The surface this nanobody covered was mostly helical, with a patch of small alanines beside a stretch rich in lysine, arginine and glutamine. It belonged to a DUF721 domain-containing protein from Planctomycetota. All structures and binding effects described here came from computer prediction, not from experiments.

Target: MNRPSDPPKPRVQSIGSLVGQLISRRGYAQIAATDRFHEAIAAAVGKDLAAEVTVGKLNRGVLKVFAKDSVTIQELTFQKRSIIKQIGKQVPDAKISDIRFAVLTRS

Starting nanobody: QVQLQESGGGLVQAGGSLRLSCAASGSSVSINSMTWYRQAPGKQREWVATMNPRGSLTYASSVEGRFTLSRDNAKNTVYLQMNSLKPEDTAVYYCNLDDGDDDYWGQGTQVTVSS

Folding the sequences together gives this model.
């Protein structure tokens, strides 16, 4: 031999590592759902308007959706019912009841 | 009485093409949201493509570049042209008409893509 391979370090699955793994699983599901929400928004309002939109989190049936400015939010708000209906068809398991719009802030 | 009739499904080899039709009666395809969905056995229904009431076209990423929506207003029919078909495109394809209040669904047409 014998260059010892590094002795097996105890695999301290730190609380941070375990939490990171759980967050990754939830983050993966949220990312996949986010893409489906964005597709539904585009199907409802068209690609050009949807390009100005960032989908946020879904909490208790309320989807947060960010837009670049208040003019974009105003247009999305006029089409809110259409958007909710389209999401209900494309992502029925999400059980969306409402959307809240906000301006995407840089900080 | 809104009714939708899908047709044009069938068996095709991978790389082949099919054109699905959705003929509507009782409501107009030109002023409503028209969507295609598909469902493979044991899987959830998957969104494929939508033509919104303003005519904007959107596609699922798995089919973009291969599938094309179109419409013939005189025949009150929407079409889904499916090119470069793959075995994973095998499913029953459903047409949906959304008039802002209610949804209407056809009975589906089977598409089978053999390798």
């Amino acid at each position: 031999m014998n260059r010892p391979s590094d002795p097996p370090k105890p695999r301290v699955q730190s609380i941070g590592s375990l939490v990171g793994q759980l967050i990754s699983r939830r983050g993966y599901a949220q990312i996949a759902a986010t893409d489906r929400f964005h597709e539904a928004i585009a199907a409802a309002v068209g690609k050009d308007l949807a390009a100005e939109v960032t989908v946020g989190k879904l909490n208790r049936g309320v989807l947060k959706v960010f837009a670049k400015d208040s003019v974009t939010i105003q247009e999305l708000t006029f089409q809110k019912r259409s958007i909710i209906k389209q999401i209900g068809k494309q992502v029925p398991d999400a059980k969306i009841s409402d959307i809240r719009f906000a301006v995407l802030t840089r900080s | 009485q809104v009714q939708l009739q899908e047709s044009g499904g069938g068996l095709v080899q991978a790389g082949g093409s099919l054109r699905l039709s959705c003929a509507a009666s009782g409501s107009s395809v030109s002023i409503n949201s028209m969507t295609w969905y598909r469902q493979a056995p044991g899987k959830q229904r998957e969104w494929v493509a939508t033509m919104n009431p303003r005519g904007s076209l959107t596609y699922a990423s798995s089919v973009e570049g291969r599938f094309t929506l179109s419409r013939d207003n005189a025949k009150n029919t929407v079409y889904l042209q499916m090119n470069s078909l793959k075995p994973e495109d095998t499913a029953v394809y459903y047409c949906n008409l959304d008039d802002g209040d209610d949804d209407y669904w056809g009975q589906g047409t089977q598409v089978t893509v053999s390798s």

Numbering runs sequentially along each chain, without an antibody scheme. At the start, the binder's W47, T50 and T58 lay over target A43, while aspartates in its CDR3 loop paired with target R81, K85 and K89. Each mutant was built from, and compared with, the best design so far, called the template.

Binding with S56P+D98H+D103P was predicted to worsen. Binder S56, in CDR2, had only grazed the target, but D98 and D103 had each formed salt bridges with target K85 and K89. The mutant could not be placed reliably. Losing two negative charges opposite the lysines was a likely cause, though the prolines may also have strained the loops.

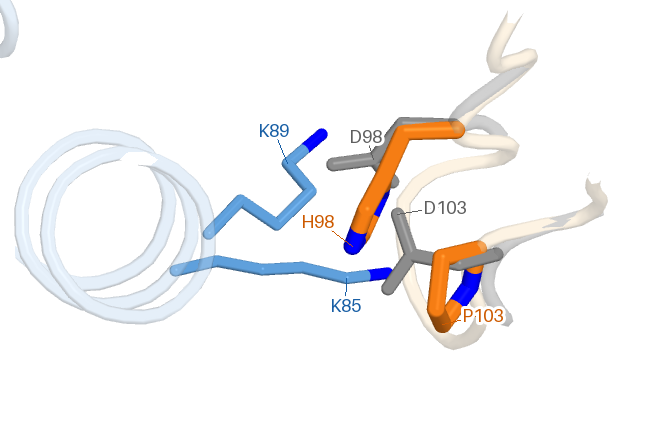
D103P and D98H overlaid on the template's pose near target K85 and K89, with old side chains gray, new ones orange and target residues blue. The close-ups each come from a single predicted structure, whose polar contacts are dashed; only those that persist from model to model count as bonds in the text.

Within the binder, the R54G+L57K change sharply decreased predicted affinity. These CDR2 residues had made only light contact, R54 with target Q79 and L57 with target K47, and the mutant had no dependable pose. Such faint contacts did not explain so large a loss.

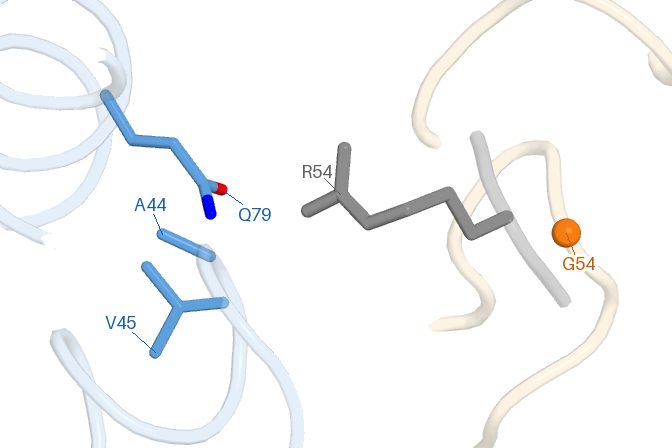
R54G overlaid on the template's pose, with target A44, V45 and Q79.

T50R+D98S+D103G, applied to the template, yielded a much looser binder in the prediction. In CDR2, T50 had rested against target A43, where a long arginine might not fit, and the other mutations removed both partners of the target's K85 and K89 salt bridges. With no trustworthy complex, crowding and lost charge both remained plausible.

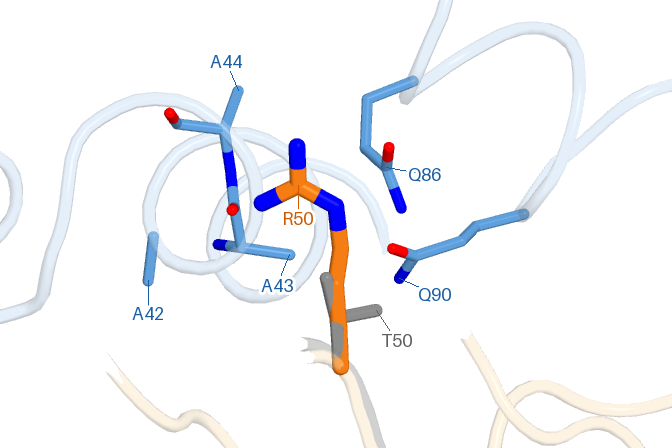
T50R overlaid on the template's pose, with target A42, A43, A44, Q86 and Q90.

Mutant S56L+D98E showed a computed loss in affinity. Its placement was uncertain. Glutamate kept the charge that D98 had offered target K85 and K89, so its extra length may have mattered, or leucine may have suited the spot near target G46 and K47 poorly.

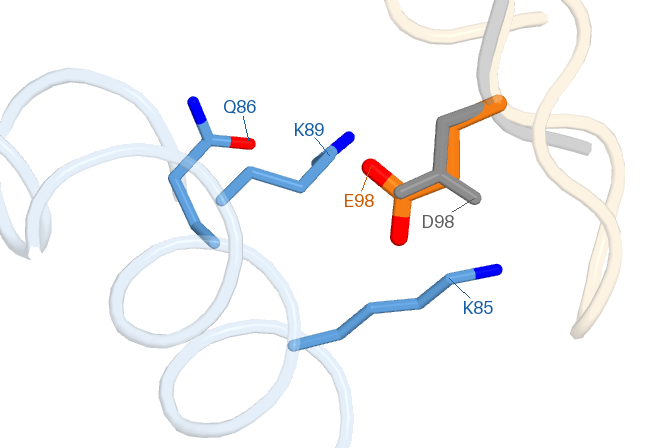
D98E overlaid on the template's pose, with target K85, Q86 and K89.

With N52Q+T58N in place, modelled binding was weaker than for the template. In CDR2, N52 had skimmed target A43 through G46, and T58 had leaned on target A42, A43 and K47. No clear pose emerged, but asparagine lacks threonine's methyl group and may have fitted the alanines less well.

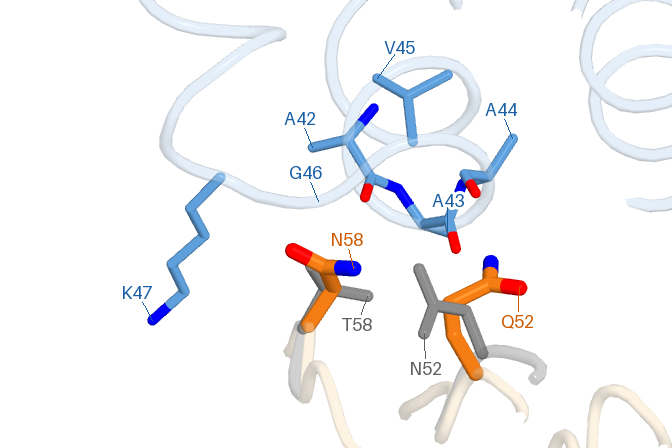
T58N and N52Q overlaid on the template's pose, along target A42 through K47.

Binding with T35Y+N52Y+D101G was predicted to hold about level. Both tyrosines replaced glancing contacts: Y35, in CDR1, packed against and hydrogen-bonded to target Q86, while Y52 lay on target A44 and bonded to the backbone of A42, A43 and G46. The binder shifted, gaining bonds to target R36 but giving up packing at its own T50 and T58. G101 kept a backbone bond to target K85 without the salt bridge to R81. Gains and losses apparently cancelled, and the template stayed.

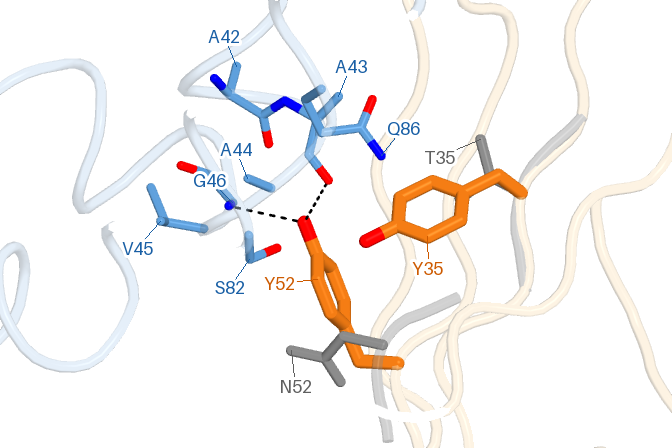
N52Y and T35Y near target A42 through G46 and Q86, with the old binder overlaid on the new pose.

Within the binder, the N96D+D98A change decreased expected affinity. CDR3's N96 had hydrogen-bonded to target K89, and D98 had bridged K85 and K89. The mutant, which found no convincing pose, had the same net charge, suggesting that the position of the acid mattered.

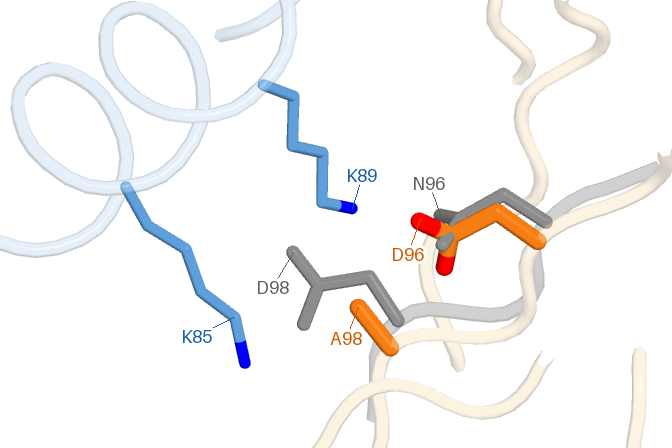
D98A and N96D beside target K85 and K89.

S33T+M34I+P53N yielded a tighter predicted binder and became the template. None of the original residues had touched the target consistently, and afterward only T33, in CDR1, brushed target Q86. The contacts did not account for the gain, which may have come from subtle reshaping of CDR1 or CDR2.

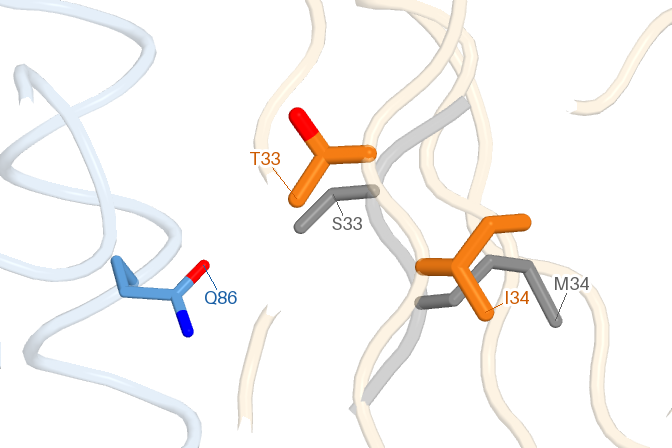
S33T and M34I, with target Q86.

Mutant T50R+D103E showed a large computed loss in affinity. T50's fit against target A43 and D103's bridges to K85 and K89 gave way to an unresolved complex. Both mutants carrying T50R had now fared badly, consistent with crowding over the alanine, although neither tested it alone.

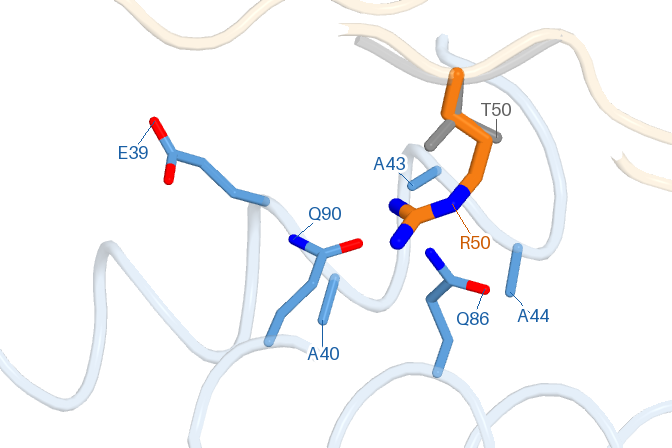
T50R overlaid on the template's pose, with target E39, A43, Q86 and Q90.

With R54K+L57A in place, predicted binding was far weaker than for the template. In this template R54 hydrogen-bonded to target Q79, while L57 still only grazed target K47. The mutant could not be positioned with confidence. Lysine preserved the charge but perhaps lacked arginine's reach and bonding geometry, and trimming L57 may have unsettled the loop.

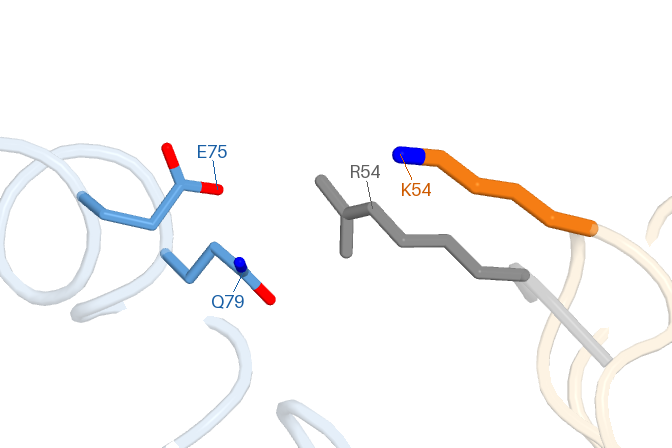
R54K near target E75 and Q79.

Binding with T35V+R54M worsened greatly in the prediction. T35 had lightly touched target Q86, and R54 had bonded to Q79. No reliable pose remained, possibly because neither nonpolar replacement was a good partner for a glutamine's amide.

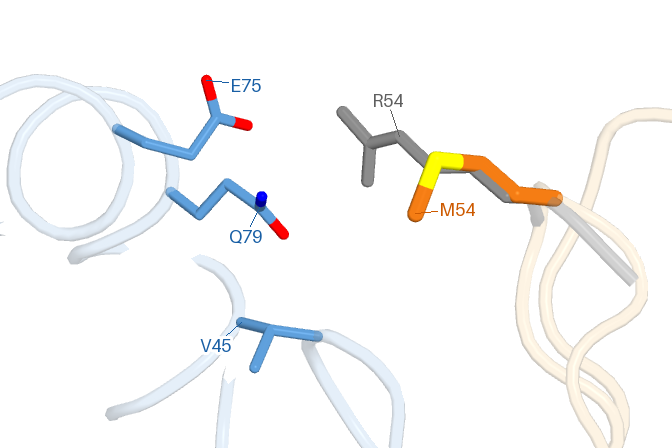
R54M overlaid on the template's pose, with target V45, E75 and Q79.

Within the binder, the T35Q+L57I change greatly increased predicted affinity, and both mutations joined the template. Where threonine had scarcely reached target Q86, the longer Q35 formed a hydrogen bond with it. I57 made no lasting contact, giving up leucine's brush with target K47. The new bond was the more visible explanation, but an effect of I57 on the loop could not be excluded.

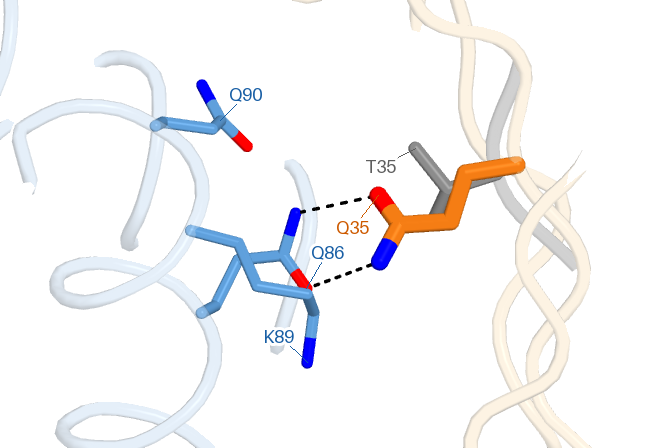
T35Q with target Q86, K89 and Q90.

Q35Y+S56E+D103Y, applied to this new template, yielded a far looser modelled binder. It replaced the glutamine bonded to target Q86 and an aspartate bridging K85 and K89, and added an acid near target K47. The pose was left in doubt. Since Y35 had been accommodated earlier in different company, the bulky, uncharged Y103 was a reasonable suspect.

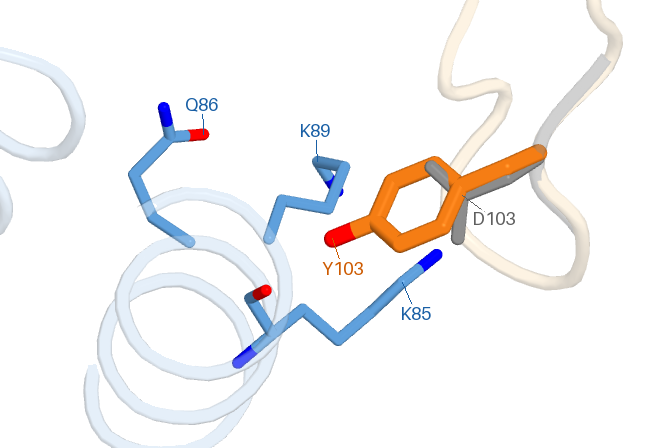
D103Y overlaid on the template's pose, with target K85, Q86 and K89.

Mutant R54N+D101N+D103S showed a steep loss in predicted affinity. R54 had been packing against target Q79, whereas N54 merely grazed V45. N101 traded the salt bridge with target R81 for a backbone bond to K85, and S103 offered a hydrogen bond to target K89 in place of bridges to both lysines. New bonds from binder N52 and N96 apparently could not compensate.

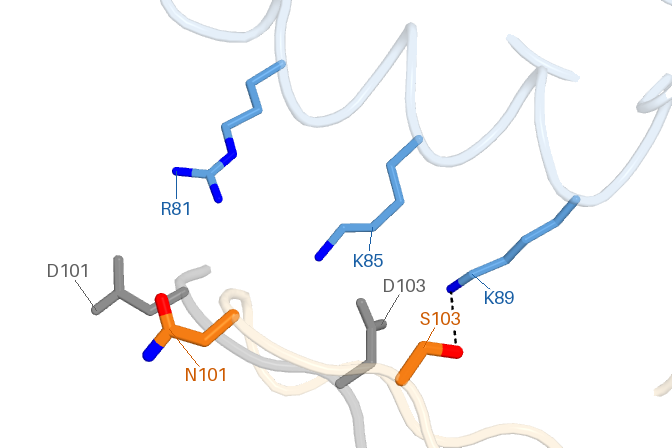
D103S and D101N with target R81, K85 and K89.

With G100D+D103E in place, computed binding was weaker than for the template. D100 lost the backbone bond that glycine had made to target R81, and E103 bridged target K89 but no longer K85. Binder N96 gained a bond to K89, but framework residues Y37 and Q44 lost contact with target Q90 and D93, respectively. Extra negative charge seemed a poor substitute for a well-fitted CDR3.

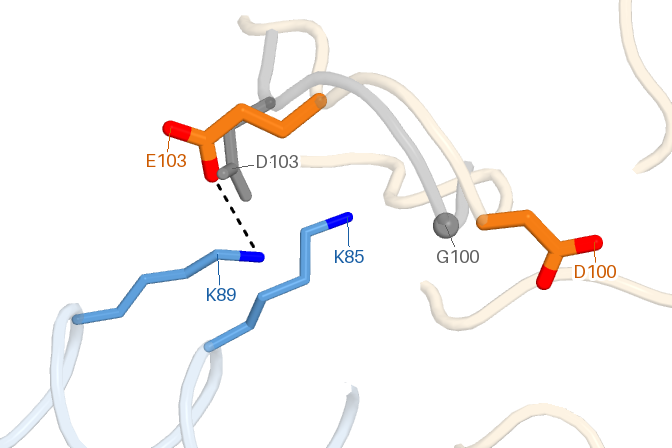
D103E and G100D with target K85 and K89.

Binding with Q35F+T50N was predicted to worsen severely. Phenylalanine could not reproduce Q35's hydrogen bond to target Q86, and asparagine put a more polar group where T50 had met target A43. Either might explain why no credible complex formed.

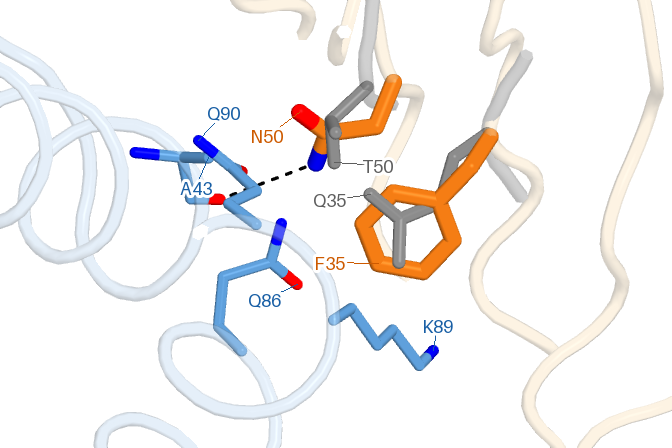
Q35F and T50N with target A43, Q86, K89 and Q90.

Within the binder, the Q35F+G100P+D101G change strongly decreased expected affinity. It removed the side chains that had bonded to target Q86 and bridged R81, and put a rigid proline where G100's backbone had also engaged R81. The pose was again uncertain, and any of the three could have contributed.

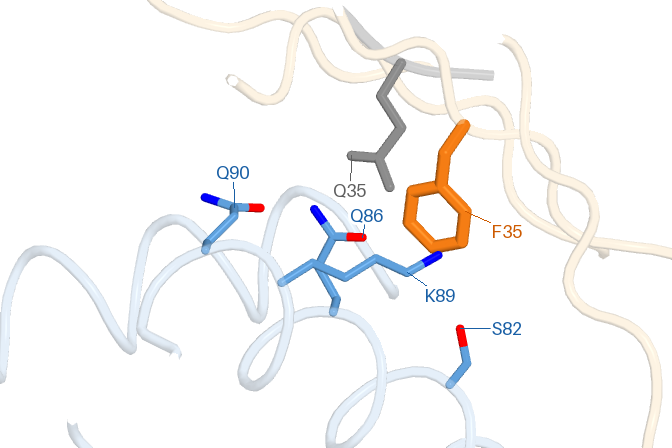
Q35F with target S82, Q86, K89 and Q90.

The best design overall carried S33T+M34I+T35Q+P53N+L57I. It was predicted to bind far better than the start, with a confidently modelled interface.

Final nanobody: QVQLQESGGGLVQAGGSLRLSCAASGSSVSINTIQWYRQAPGKQREWVATMNNRGSITYASSVEGRFTLSRDNAKNTVYLQMNSLKPEDTAVYYCNLDDGDDDYWGQGTQVTVSS

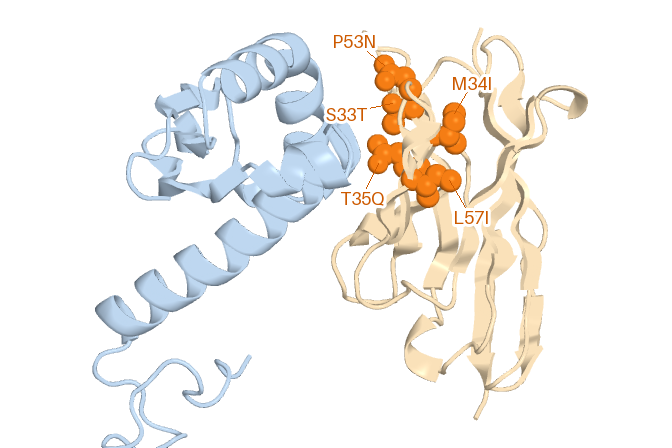
The whole final complex, with the target pale blue, the binder pale orange and side chains that differ from the start as orange spheres.

Against this target, the predictions favored short, well-placed acids in CDR3: D98 and D103 facing target K85 and K89, and D101, beside a flexible G100, facing target R81. Over the target's alanines they favored compact threonines at binder positions 50 and 58. They also favored a glutamine at 35 to reach target Q86 and an arginine at 54 beside target Q79. The framework, never mutated, supplied aromatic packing through Y37 and W47, a salt bridge from E64 to target K47 and a hydrogen bond from Q44 to target D93.

Predicted binding fell in mutants that neutralized or lengthened D98 or D103, enlarged T50, replaced R54 or G100, or put valine or phenylalanine at 35. Because every mutation came with others, these were inferences from combinations, but together they pointed to a surface where side-chain length and placement counted alongside charge.